The target is a DUF6908 domain-containing protein from Paenibacillus.

Target sequence: MDGKTRYDRINELLGGNLRNMFVEGGHTKLVSKPYMDLSIEVIGPNVISLTHYYELNGDLVPDPDMEVIIHLEEETAEALSYQDTYVYRRVDDDGKVDERAKRELNYFLGVWLNNLKEQGFTYENRVL

Starting nanobody, numbered sequentially along the chain: QVQLQESGGGLVMTGGSLRLSCAVSGRTDDTNAMAWFRQAPGKEREFVSGMNLLIDTTYSADSVKDRFTISRDKTKNTVYLQMNSLKPEDTAVYYCAADNGKQIGGIPLPSRYDYWGQGTQVTVSS

A model of the two together, with the target as the first chain:
Amino acid sequence: MDGKTRYDRINELLGGNLRNMFVEGGHTKLVSKPYMDLSIEVIGPNVISLTHYYELNGDLVPDPDMEVIIHLEEETAEALSYQDTYVYRRVDDDGKVDERAKRELNYFLGVWLNNLKEQGFTYENRVL
Amino acid sequence: QVQLQESGGGLVMTGGSLRLSCAVSGRTDDTNAMAWFRQAPGKEREFVSGMNLLIDTTYSADSVKDRFTISRDKTKNTVYLQMNSLKPEDTAVYYCAADNGKQIGGIPLPSRYDYWGQGTQVTVSS
Repeated sequence: MDGKTRYDRINELLGGNLRNMFVEGGHTKLVSKPYMDLSIEVIGPNVISLTHYYELNGDLVPDPDMEVIIHLEEETAEALSYQDTYVYRRVDDDGKVDERAKRELNYFLGVWLNNLKEQGFTYENRVL
Repeated sequence: QVQLQESGGGLVMTGGSLRLSCAVSGRTDDTNAMAWFRQAPGKEREFVSGMNLLIDTTYSADSVKDRFTISRDKTKNTVYLQMNSLKPEDTAVYYCAADNGKQIGGIPLPSRYDYWGQGTQVTVSS
């Protein structure tokens, strides 16, 4: 899955509102039972998080949480980081690109976006 | 369509080592994660160690992280659990598990996995 396809899939999840999300700020929560809820949130300049949550002992646990940079002019999206309870991986490590992390995390993001589509996550399923 | 068969369990003395094997057969191109779980009598099944196959990363529960190592031999389609410095509290039935490629996240959660082996007994004696 290339950067343009990742961008398009994220934009579809947001009902075509990805650009507006950076202007207005905010958070979108999508639900598709029985799958874990998906949160999409602006966390910085041109950066969003994609996060699944599950509940453990009354607490919400983010697993996974990915930071994604959005290149609005090119209409592309790239993974910046991956985090879960055990592991934290970044594409940029101390100013140097980790090429293995870049390849693996973008592959992971692609698989995730395909699964979200197959699992029926859509903008119509958002929680206000 | 994934089938899992564990082997390598047995009786071992405290401080000893065992290597468990999980032979994987059937269609494996859709698998995102594999893991080892264990269950002692009267206890719930607990996470031991796992692999995120999408990012080639391994995970271990805190109770085993310096003693147990998960690995994969892609050419033999086999997953291993190397268990060192075994303790009596490691006594349990050990299960290999794999998902069906439909889920992301939650590597330590038993509900994450669709395919399970029959289990292999590990007994650590004093």

All structures and binding effects are computed predictions, not experimental measurements.

## Trial 1: I104->R

With I104->R, binding is expected to fall far below that of the starting design, which remains the current lead. In CDR3, I104 rests against target P64, F108 and W112, whereas the arginine variant cannot be placed reliably. This nonpolar patch probably accommodates a long, charged side chain poorly.

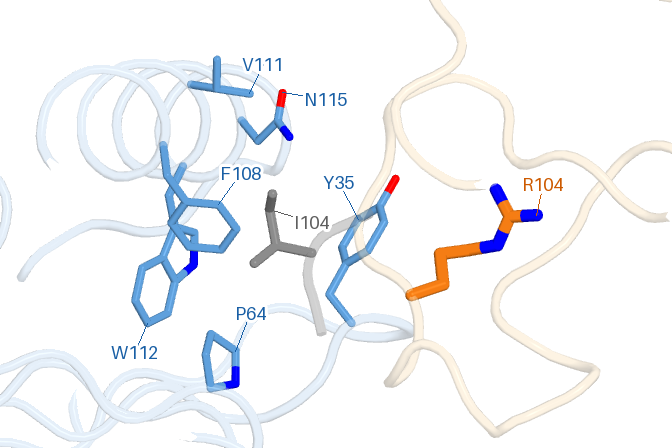
I104->R overlaid on the earlier pose, with the old side chain gray, the new one orange and target residues, including P64, F108 and W112, blue. Throughout, dashed lines are the polar contacts of just the one model drawn; the text goes by what most predictions agree on, which may be fewer bonds.

## Trial 2: L109->A

Against the current lead, L109->A is predicted to leave binding about unchanged, and it is not kept. Shortening this CDR3 side chain removes its contact with target Y54, which suggests that the contact contributes little.

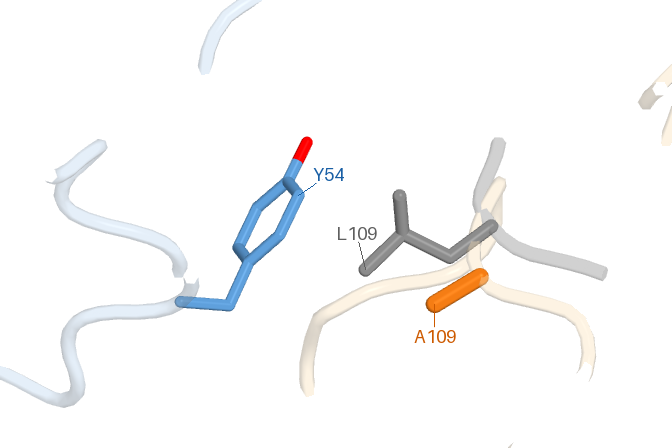
L109->A beside target Y54.

## Trial 3: G105->M

Introduced into CDR3, G105->M is roughly neutral for modelled binding and is not carried forward. Glycine only grazes target D63 and P64. Methionine reaches target M36, but binder G106 loses its backbone hydrogen bond to target D63, so gain and loss may cancel.

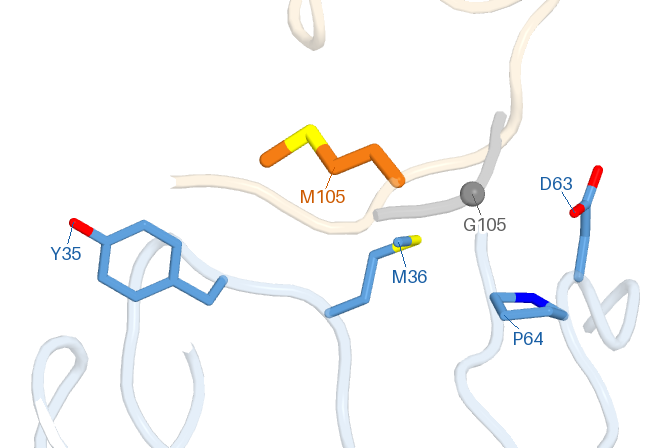
G105->M with target M36, D63 and P64.

## Trial 4: L54->Y and D56->R

Once L54->Y and D56->R are made in CDR2, binding is expected to decrease, and the current lead stands. Originally, L54 contacts target F108 and V111, and D56 forms a salt bridge with target R100. The variant has no dependable pose. Added bulk or charge repulsion could be responsible, but the trial cannot separate them.

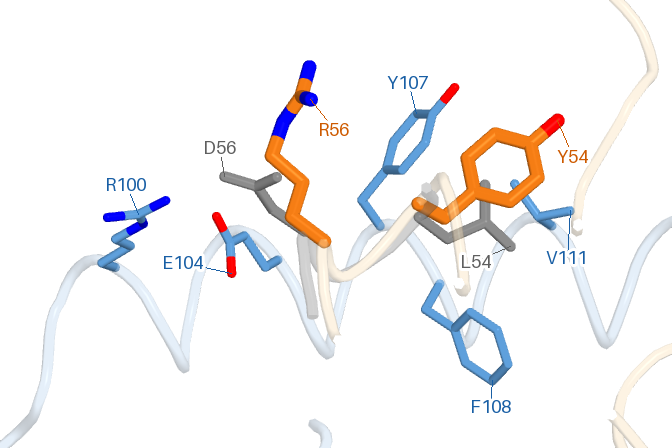
L54->Y and D56->R with target R100, E104, F108 and V111.

## Trial 5: D56->N

D56->N is predicted to make the nanobody a better binder, and the variant becomes the current lead. This CDR2 residue trades its salt bridge with target R100 for a hydrogen bond to target E104. A neutral amide plausibly suits the site because it can donate to the glutamate, which aspartate would repel.

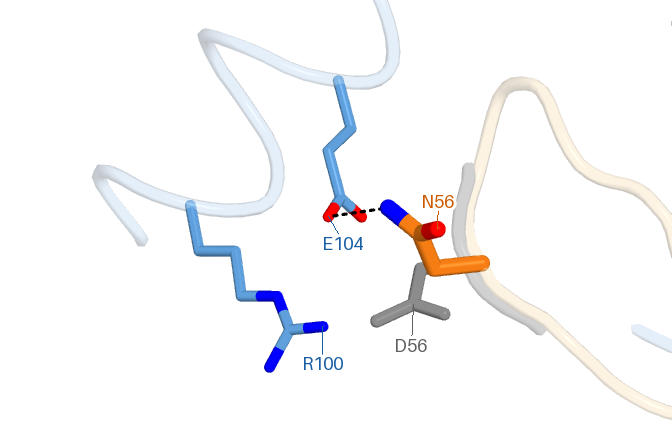
D56->N with target R100 and E104.

## Trial 6: L54->I and I104->L

Together, L54->I and I104->L are a setback for predicted binding, and neither is kept. Binder position 54 still contacts target Y107, F108 and V111. Position 104 retains target F108 and W112 but exchanges P64 for V111, while binder I55 gains contact with target E104. Altered branching may spoil the fit at either edited site.

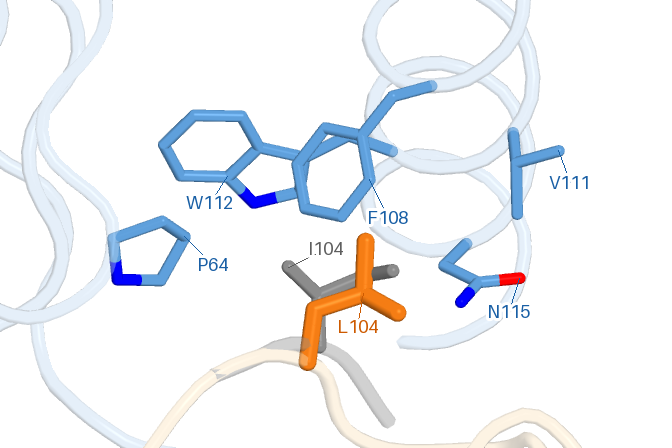
I104->L among target P64, F108, V111 and W112.

## Trial 7: G105->L

With G105->L, binding is expected to drop sharply relative to the current lead, so glycine stays. Leucine settles against target M36 and binder I55 gains target E104, but the hydrogen bond from binder G106 to target D63 disappears. Methionine loses the same bond in the starting design without a clear penalty, so the contacts do not explain the size of this drop.

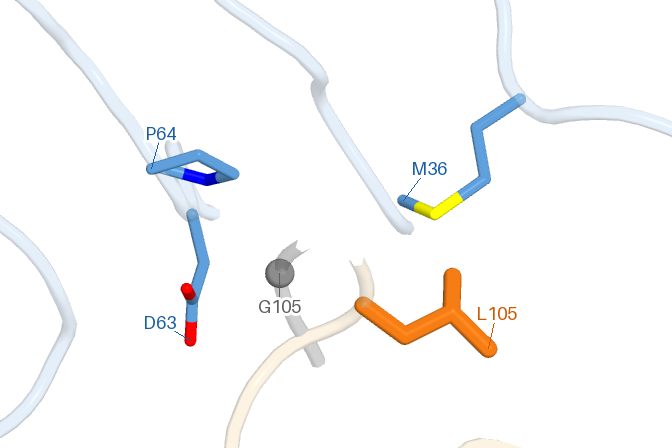
G105->L with target M36, D63 and P64.

## Trial 8: N32->S

N32->S is predicted to leave the nanobody about as good a binder as the current lead, and it is not adopted. In CDR1, asparagine only brushes target V111 and N115, and serine makes no lasting contact. Binder L54 also loses touch with target Y107, apparently at little cost.

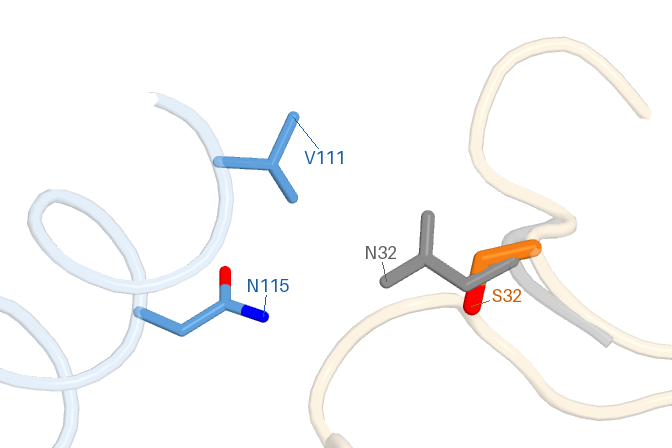
N32->S with target V111 and N115.

## Trial 9: I104->V and G105->Q

Introduced together, I104->V and G105->Q improve computed binding, and both enter the current lead. The smaller valine keeps the contacts with target P64, F108 and W112. Glutamine lies against target M36, H52 and D63, where glycine makes only glancing contact, and binder I55 gains target E104. This comparison alone cannot assign the gain to either edit.

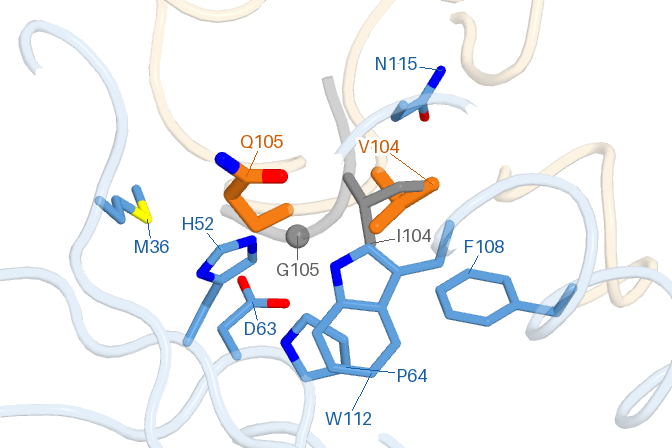
I104->V and G105->Q with target M36, H52, D63, P64, F108 and W112.

## Trial 10: Q105->G

Once Q105->G restores glycine, binding is expected to increase, and this variant becomes the current lead. The glutamine's packing is lost, but binder Q103 gains a backbone hydrogen bond to target N115, perhaps because the loop settles more freely. The design now differs from the trial 5 variant only by I104->V, which isolates valine as the helpful edit in trial 9.

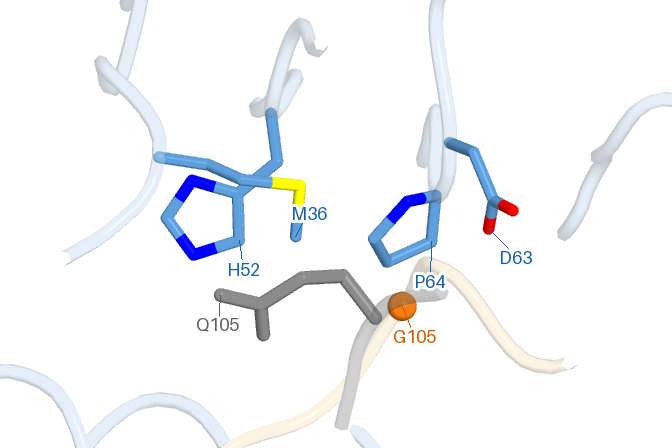
Q105->G with target M36, H52, D63 and P64.

## Trial 11: L54->I and Q103->P

Against the current lead, L54->I with Q103->P is predicted to give a much poorer binder, and both are dropped. Position 54 keeps the same target partners. Proline, which lacks an amide hydrogen and restricts the backbone, loses the bond that binder Q103 makes to target N115, although binder K102 gains one. Strain in CDR3 is plausible, but neither edit is tested alone.

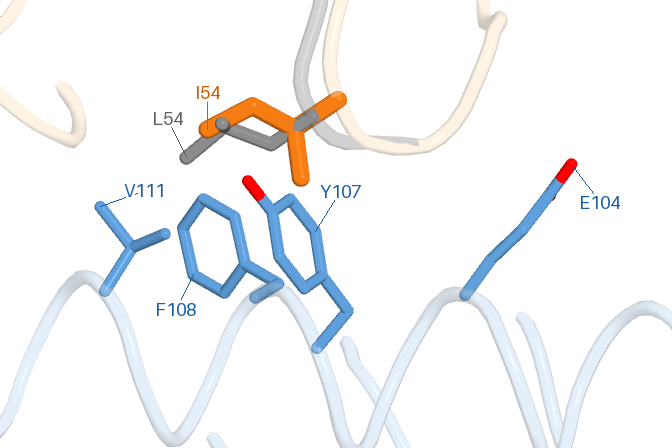
L54->I with target Y107, F108 and V111.

## Trial 12: T57->L

In CDR2, T57->L is a setback for modelled binding and is not retained. Leucine keeps threonine's contact with target V87 and adds target R89, yet binder Q103 loses its hydrogen bond to target N115. The larger side chain may shift the binder enough to disturb CDR3.

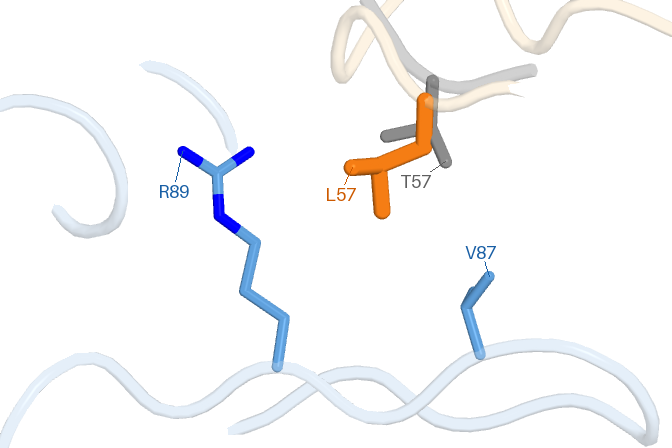
T57->L beside target V87 and R89.

## Trial 13: L54->F

With L54->F, binding is expected to decrease greatly, leaving the current lead in place. Leucine fits against Y107, F108 and V111 on a target helix, whereas the phenylalanine variant yields no trustworthy placement. Both side chains are hydrophobic, so the ring's size and rigidity are the likelier problem.

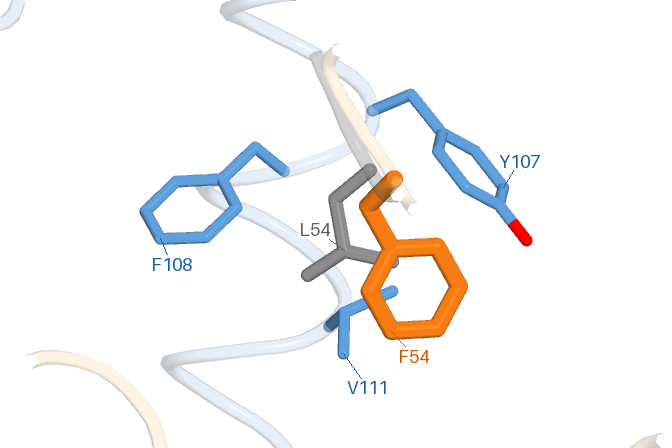
L54->F with target Y107, F108 and V111.

## Trial 14: I55->M

I55->M is predicted to leave the nanobody a poorer binder, and isoleucine stays. Methionine keeps target Y82 and F108 and adds packing with target R89 and L105, while binder Q103 reaches target Y35. However, CDR2 loses the hydrogen bonds from the position 55 backbone to target R89 and from N56 to target E104. The added packing seemingly fails to compensate.

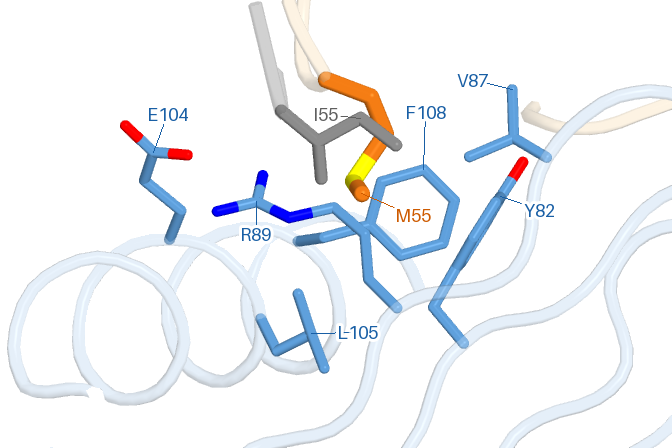
I55->M among target Y82, R89, E104, L105 and F108.

## Trial 15: L54->V

Introduced into the current lead, L54->V is a large setback for predicted binding and is discarded. Valine still touches target Y107 and F108 but no longer V111, and binder N56 loses its bond to target E104. Taken with the other edits here, this suggests that the site needs leucine's particular reach and shape.

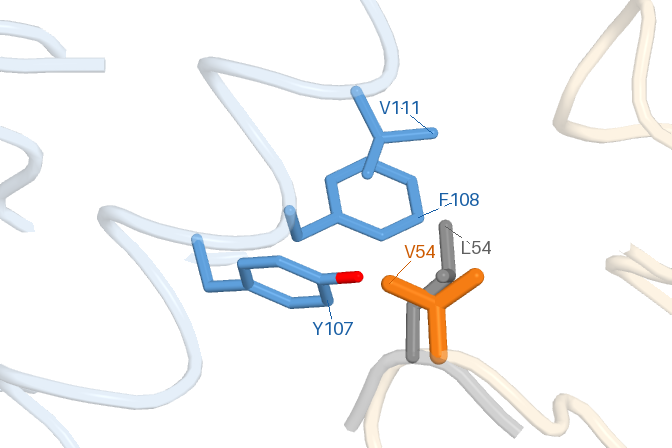
L54->V with target Y107, F108 and V111.

## Trial 16: G105->E

With G105->E, binding is expected to decrease, and the current lead is retained. Glutamate contacts target M36 and H52, and binder T57 gains a hydrogen bond to target R89, but binder Q103 loses its bond to target N115. As with glutamine, a side chain here may displace the loop, and repulsion from target D63 could add to the cost.

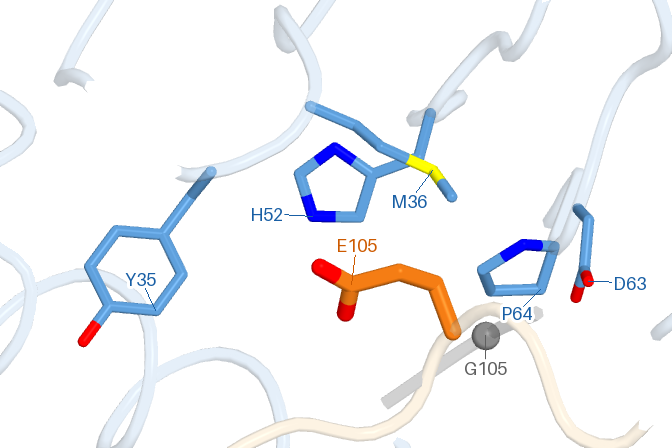
G105->E with target M36, H52 and D63.

## Final design and target preferences

The best design is the trial 10 variant, which carries D56->N and I104->V and is predicted to bind far better than the start.

Final sequence: QVQLQESGGGLVMTGGSLRLSCAVSGRTDDTNAMAWFRQAPGKEREFVSGMNLLINTTYSADSVKDRFTISRDKTKNTVYLQMNSLKPEDTAVYYCAADNGKQVGGIPLPSRYDYWGQGTQVTVSS

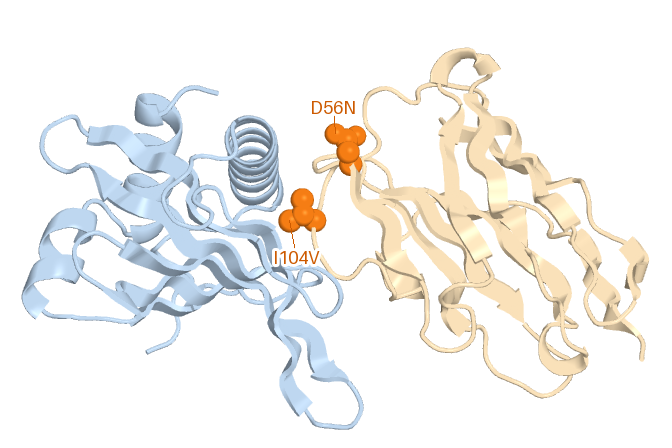
The final complex, with the target pale blue, the binder pale orange and the side chains changed by D56->N and I104->V as orange spheres.

The confidently modelled interface centres on target F108, which binder L54, I55 and V104 all contact. The predictions favor closely fitted aliphatic side chains here: leucine at 54, isoleucine at 55 and valine at 104. Binder F47, T57, Y59 and P108 cover the target loop bearing Y86 and V87. Of these, only position 57 is probed, and threonine is preferred to leucine.

Around this core, the predictions favor a neutral asparagine at binder position 56, facing target E104, and glycine at binder position 105. Glycine appears to suit a CDR3 backbone that hydrogen bonds to target D63, N115 and Q119. They disfavor arginine at binder position 104, an aromatic or shorter residue at 54, and larger side chains at 57 or 105 or a longer one at 55, which add contacts without improving predicted binding.